# Substitutions in a nanobody directed at a RelE/ParE family toxin

The target was a type II toxin-antitoxin system RelE/ParE family toxin from Cytophagales.

Target sequence: MEKEETREYQVEFTPLSRYYFYEVLEYLYGLYPIGRAEQLADELEGMAQGLNYLPHRGKKEKWLSGREREYRFLLFNRTKRADIKIIYYIQENEGKVYVTDFFPTEMDIDKITGRSS

Starting nanobody, numbered sequentially along the chain: QVQLVESGGRLVQTGGSLRLSCAASGDIDSIFAMGWFRQAPGKEREFVAAILLRSGKTYYADSVAGRFTISRDNAKNTVALQMNSLKPEDTAIYYCAAKGRGPRLFPYDYWGQGTQVTVSS

Predicted structure:
Amino acid sequence: MEKEETREYQVEFTPLSRYYFYEVLEYLYGLYPIGRAEQLADELEGMAQGLNYLPHRGKKEKWLSGREREYRFLLFNRTKRADIKIIYYIQENEGKVYVTDFFPTEMDIDKITGRSS
Amino acid sequence: QVQLVESGGRLVQTGGSLRLSCAASGDIDSIFAMGWFRQAPGKEREFVAAILLRSGKTYYADSVAGRFTISRDNAKNTVALQMNSLKPEDTAIYYCAAKGRGPRLFPYDYWGQGTQVTVSS
Repeated sequence: MEKEETREYQVEFTPLSRYYFYEVLEYLYGLYPIGRAEQLADELEGMAQGLNYLPHRGKKEKWLSGREREYRFLLFNRTKRADIKIIYYIQENEGKVYVTDFFPTEMDIDKITGRSS
Repeated sequence: QVQLVESGGRLVQTGGSLRLSCAASGDIDSIFAMGWFRQAPGKEREFVAAILLRSGKTYYADSVAGRFTISRDNAKNTVALQMNSLKPEDTAIYYCAAKGRGPRLFPYDYWGQGTQVTVSS
């Protein structure tokens, strides 16, 4: 009972998650006028940064169950294409949330297991 | 910090070809992606092409797909844009941009000074 669920976490992006964010960003530039693509990219990053608050609210990612880390996701559903899962885990002893992937839901699900570590 | 320098912009005829180059210097090991944007007079800046440095994957705006090719040239710190079948609508200042490992995921961190491409009828 030492900590409240409203504690603030530090959100960190793994090197691979930064790379996957870029794949999404460049794809948005191909779909939208630059102003709209940039607005969507800001919203996607903002949703991921919002994991600094109440990160346990994300659903458990069943396709990554059975790992040592408990992976969770938030769903970004503002694009005209596939939704994007923001995949992360919580490191309570550090007060940190590690975002490991930005995974388009139309991608082959077999790819999800090789992208998060 | 990274500096980007574009080169190769000039006047060409409709249907012609042109190759732009962008050299990156400074903390180049921190760069994840490089790309090209363009801005015509009185218009909003427009995405043209990008390459992700880890995978080599490339992306193109619909308006240039099939005509332009982005590639890495000689050293990993240089990218090129091969522009074929040029149209008057391709007339613009072309900017090179790069994304580093800063705390933000977006926007692009570094921009070049631009190089003018003019396509005449």

All structures and outcomes described here were computational predictions, assessed at the binding interface, and none was measured.

## The CDR loops at the target's helical face

With G102Y engineered into the binder's CDR3, the target was predicted to find it a looser partner. The glycine backbone had hydrogen-bonded to the target's R18, whereas the variant could not be placed reliably. Tyrosine may have crowded the loop or restricted a bend that glycine allowed. The starting design remained the current lead.

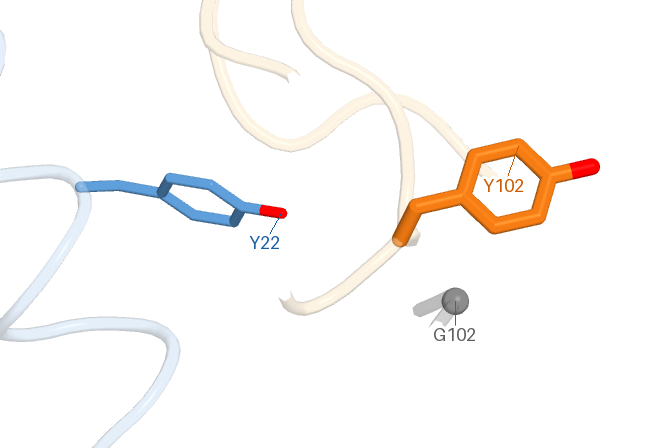
G102Y near the target's Y22, with the old side chain gray, the new one orange and target residues blue. Here and below, any dashes link polar atoms that lie close in one sampled model; the description keeps to bonds found in a majority of the models.

With Y59G in CDR2, the modelled hold on the target loosened. The tyrosine had rested against the target's E26 and Y27, a surface that glycine has no side chain to cover. The variant's binding position was uncertain.

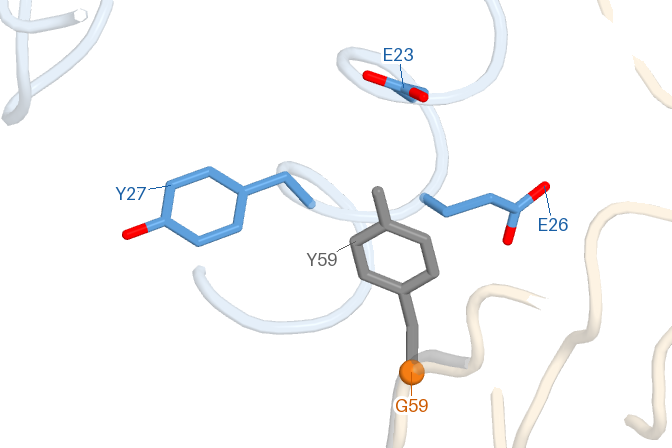
Y59G laid onto the earlier pose, beside the target's E23, E26 and Y27.

Owing to L105M in CDR3, the predicted complex weakened. The leucine had nestled among the target's F13, R18, F21, E45 and F102, with its backbone hydrogen-bonded to E45. No dependable arrangement emerged for methionine, which is also hydrophobic but longer and unbranched, suggesting that shape mattered.

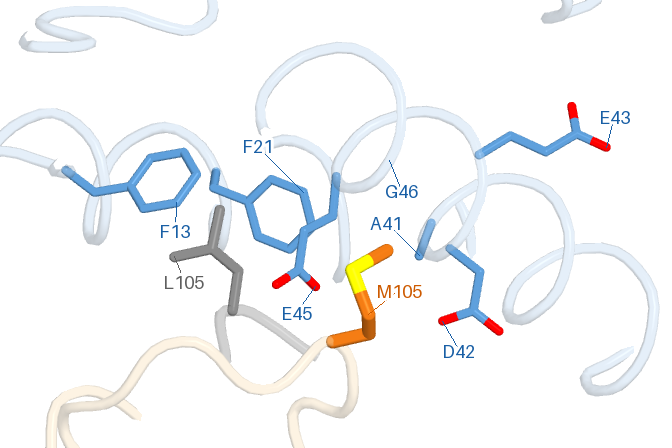
L105M laid onto the earlier pose, with target residues including F13, F21 and E45.

Predicted affinity was compromised by L105D, and this design also lacked a trustworthy binding geometry. Aspartate in the leucine's place would bring a negative charge among the target's phenylalanines and close to its E45, probably at a high cost in desolvation and repulsion.

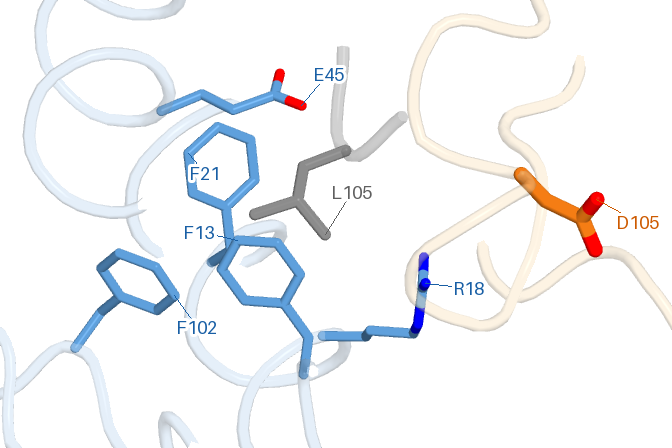
L105D laid onto the earlier pose, among the target's F13, R18, F21, E45 and F102.

For F32R in CDR1, the direction of predicted binding was downward. The phenylalanine had lain against the target's R18, Y19 and Y22, while the arginine variant had no well-defined placement. Losing the ring and adding a positive charge near R18 could both have contributed.

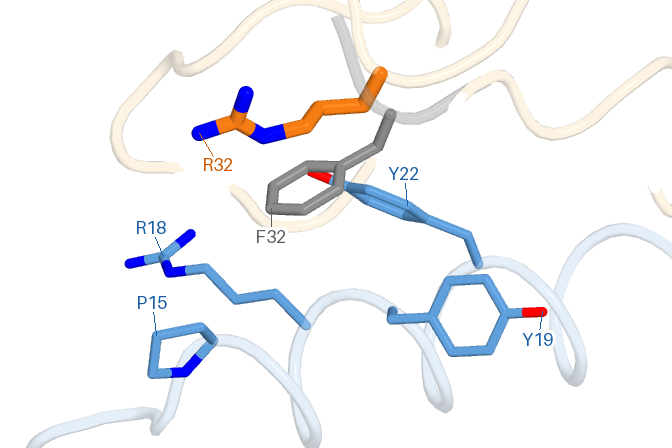
F32R beside the target's P15, R18, Y19 and Y22.

## Around the target's R18, Y19 and Y22

With R101L introduced into CDR3, the target was expected to find the binder a much tighter partner. The arginine had only grazed the target's P15 and R18, and leucine merely brushed R18, so the contacts did not explain the gain. Removing a positive charge near R18 was one possible cause. This design became the current lead, and R101L was carried forward.

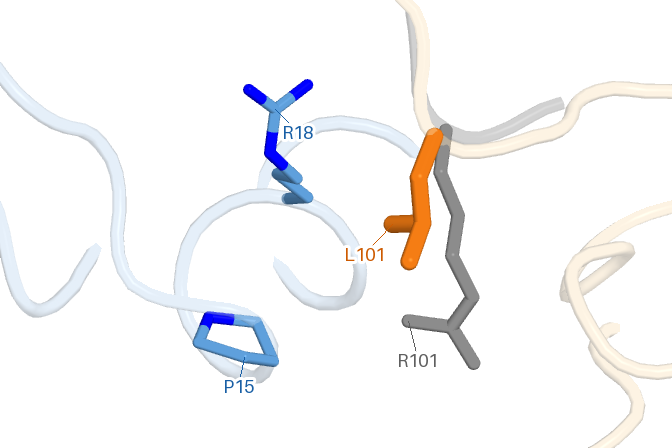
R101L near the target's P15 and R18.

With L52Y in CDR2, the computed hold loosened sharply. The leucine had fitted against the target's Y19, Y22 and E23, and the larger, rigid tyrosine may have been too bulky there. The variant could not be positioned with confidence.

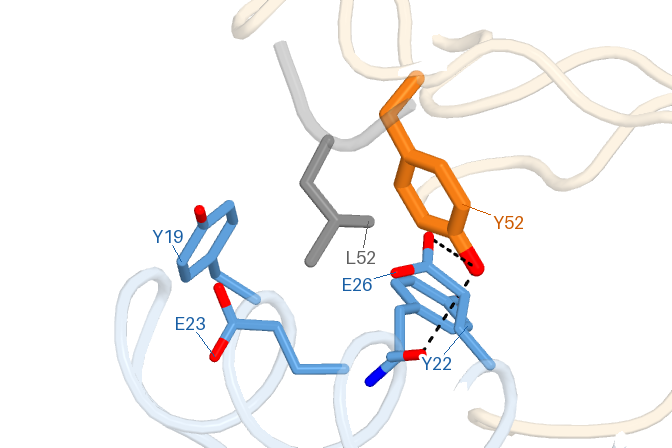
L52Y beside the target's Y19, Y22, E23 and E26.

Owing to P107Q in CDR3, the modelled complex weakened greatly. The proline backbone had hydrogen-bonded to the target's Y22, but the glutamine variant gave no reliable arrangement. Since glutamine offers the same backbone carbonyl, proline's value probably lay in stiffening the loop.

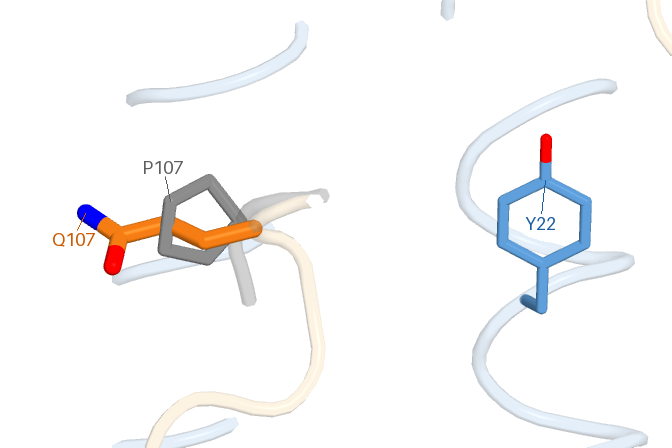
P107Q beside the target's Y22.

Expected affinity was severely compromised by K99L in CDR3, although leucine lay against the target's Y22 just as lysine had. Elsewhere, the binder's L105 lost a backbone hydrogen bond to Y22 while its Y108 gained a hydrogen bond to that residue, and its F47 replaced A50 against the target's E26. These shifts suggested that lysine helped seat the neighbouring residues.

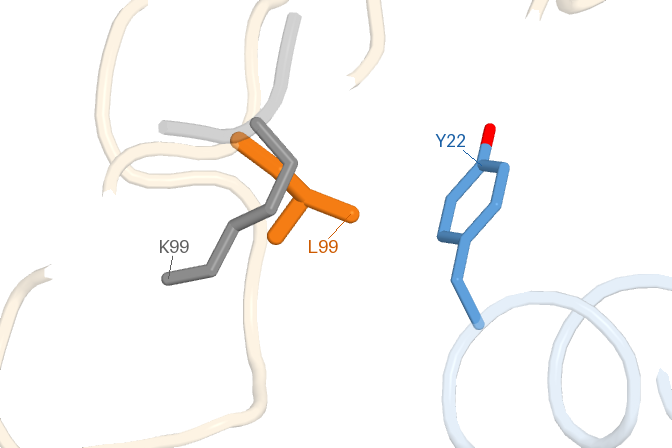
K99L beside the target's Y22.

Predicted binding moved steeply downward with P103N in CDR3. Both residues made only glancing contact with the target's R18, and the binder's Y108 even gained packing against the target's Y29. The contacts did not account for the decline, though the loop may have needed proline's rigidity.

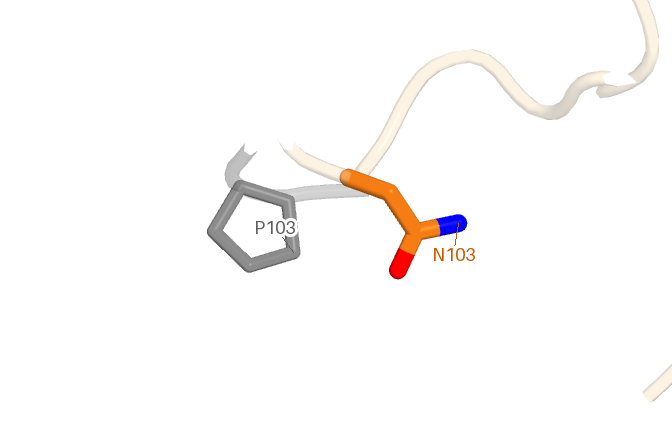
P103N with the old binder laid onto the new pose and no target residue close enough to be drawn.

## Polar contacts of CDR3 and CDR2

Given R104K in CDR3, the target was predicted to find the binder a far looser partner. Arginine had formed salt bridges with the target's D42 and E45, whereas lysine only skimmed R18 and E45. The binder's R54 also left the target's L16, and its L105 lost the backbone bond to Y22. Charge alone seemed insufficient, and arginine's longer reach and broad guanidinium group probably let it span the acids.

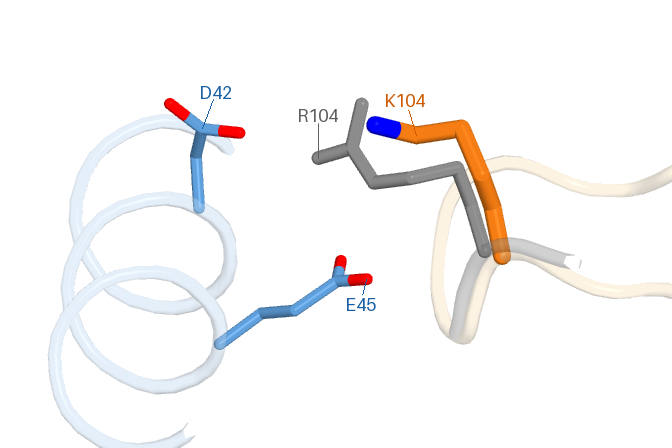
R104K beside the target's D42 and E45.

With S55V in CDR2, the modelled hold tightened. Serine had hydrogen-bonded to the target's Y19 through both backbone and side chain, while valine made only faint contact with it. The contacts left the gain unexplained, although those bonds were evidently dispensable in the model. The design carrying R101L+S55V became the current lead.

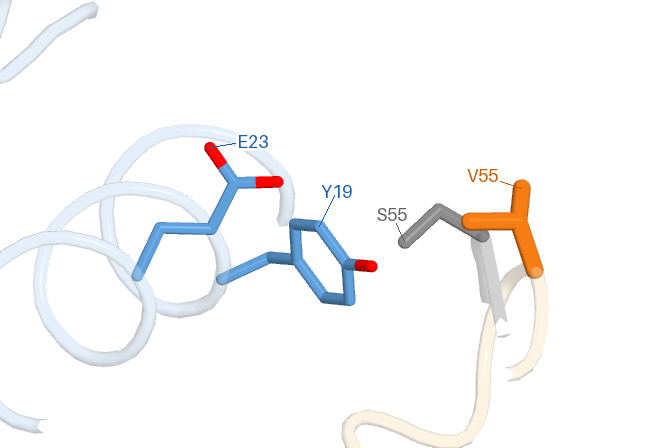
S55V near the target's Y19 and E23.

Owing to R54D in CDR2, the computed complex weakened. Arginine had lain along the target's L16 and Y19, whereas the short aspartate hydrogen-bonded to Y19. New contacts appeared, including hydrogen bonds from the binder's Y59 and P103 to the target's E23 and Q49, respectively. However, the binder's A50 left E26, its L52 left E23, and its P107 lost the bond to Y22. The new bonds apparently did not repay these losses.

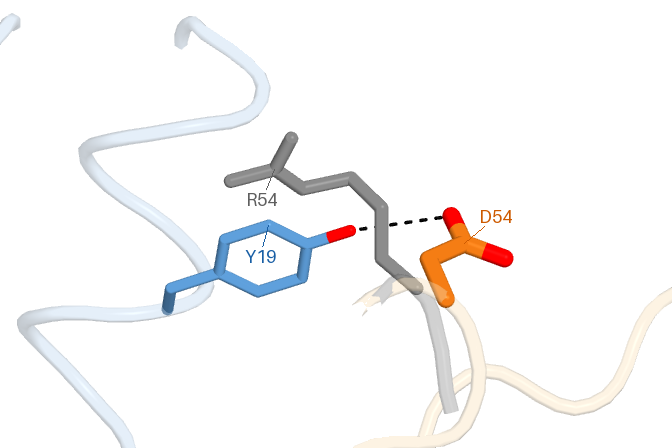
R54D beside the target's Y19, with the old binder laid onto the new pose.

## CDR3 against the target's aromatic residues

Predicted affinity was heavily compromised when L105M was made in the current lead. Methionine packed against the same target residues as leucine and kept the backbone bond to E45, but lost the one to Y22. The binder's F106 and P107 lost their backbone bonds to E45 and Y22, respectively, and its R54 left L16. Methionine thus seemed to fill the pocket while unsettling the loop around it.

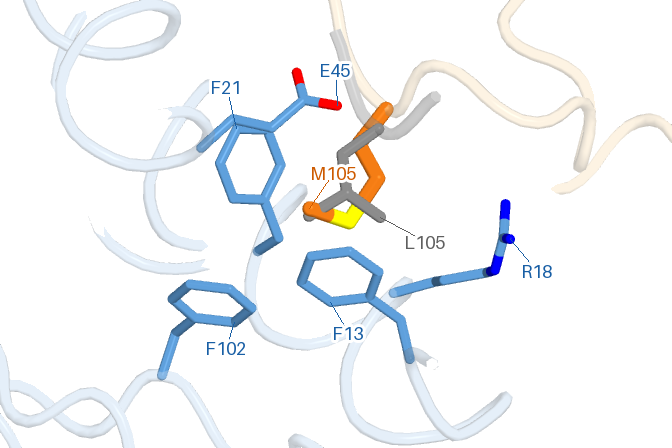
L105M among the target's F13, R18, F21, E45 and F102.

For Y108G in CDR3, expected binding went markedly downward. The tyrosine had packed against the target's Y22, bonded to it through the backbone and hydrogen-bonded to E26. The variant's placement was unresolved, plausibly because glycine removed both ring and hydroxyl while making the loop more flexible.

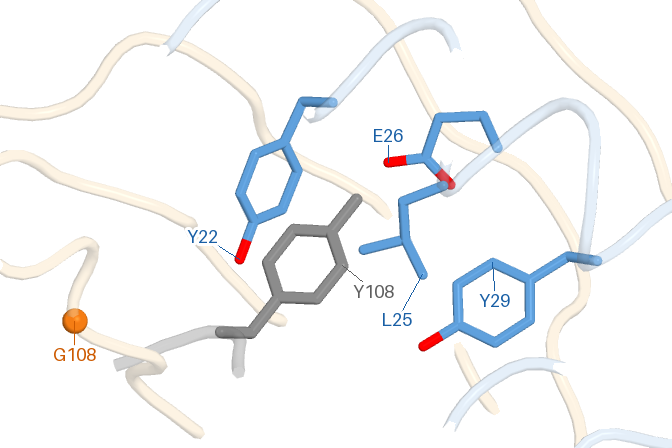
Y108G laid onto the earlier pose, near the target's Y22, L25, E26 and Y29.

With K99G built into CDR3, the target was predicted to find the binder a looser partner. Glycine kept no steady contact where lysine had met the target's Y22. The binder's framework R45 lost its packing on I34 and its salt bridge with E38, and F47 again replaced A50 against E26. New hydrogen bonds from the binder's Y59 to E23 and R104 to R18 did not appear to compensate. As with leucine, replacing this lysine seemed to shift the wider interface.

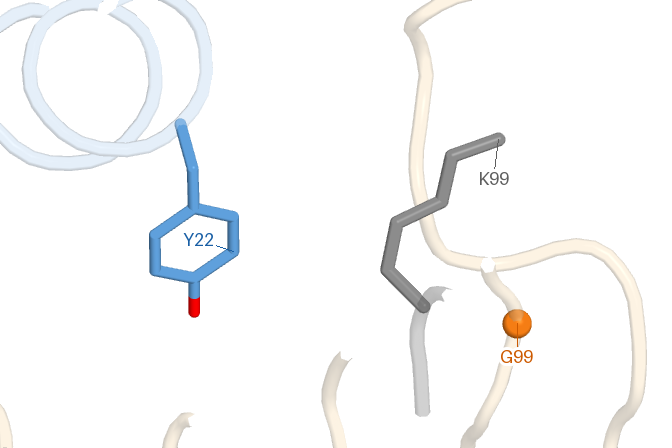
K99G near the target's Y22.

With L105F, the computed hold loosened considerably. Phenylalanine kept most of the leucine's neighbours and packed against the target's Y22, but lost contact with the target's F102 and the backbone bonds to Y22 and E45. The binder's Y108 gained packing on E26 and Y29, yet its A33 and L52 left Y22 and its R45 lost the salt bridge with E38. The ring probably fitted poorly in a pocket suited to leucine.

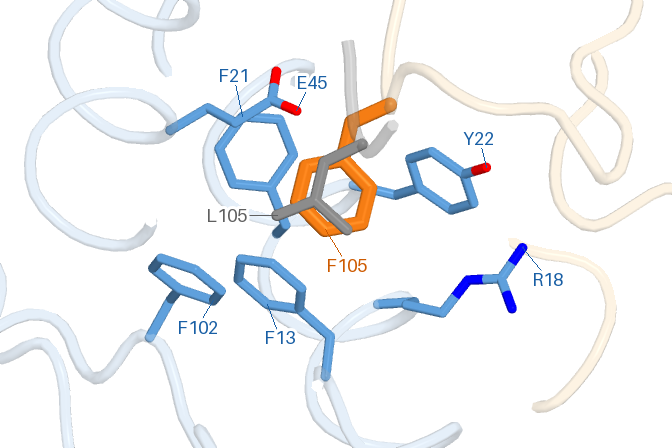
L105F among the target's F13, R18, F21, Y22, E45 and F102.

## The interface as a whole

The best design carried R101L+S55V. It was predicted to bind far better than the starting nanobody, with moderate confidence in its modelled interface.

Final sequence: QVQLVESGGRLVQTGGSLRLSCAASGDIDSIFAMGWFRQAPGKEREFVAAILLRVGKTYYADSVAGRFTISRDNAKNTVALQMNSLKPEDTAIYYCAAKGLGPRLFPYDYWGQGTQVTVSS

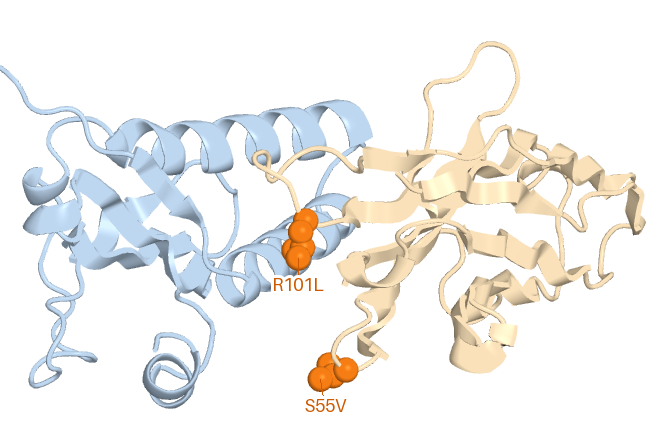
The final complex, with the target pale blue, the binder pale orange and the side chains of R101L+S55V shown as orange spheres.

The predictions favored a binder anchored by CDR3. Its L105 suited the pocket formed by the target's F13, R18, F21, E45 and F102 better than methionine, aspartate or phenylalanine did. Its R104 paired with the target's D42 and E45, and its Y108 met Y22 and E26. The binder's K99, G102, P103 and P107 were also preferred, probably for setting the loop's shape and seating.

In the other loops, the models favored aromatic side chains at the binder's F32 and Y59, a compact hydrophobic one at L52, and the long R54 against the target's L16 and Y19. The binder's F106 and framework F37, R45 and F47 added contacts but were never varied.

The predicted gains came at the margins, from leucine at binder position 101 and valine at 55, neither of which made substantial contact. The predictions argued against adding bulk or charge at closely packed sites, stripping side chains to glycine, replacing the CDR3 prolines, and assuming that a chemically similar residue would serve at 104 or 105.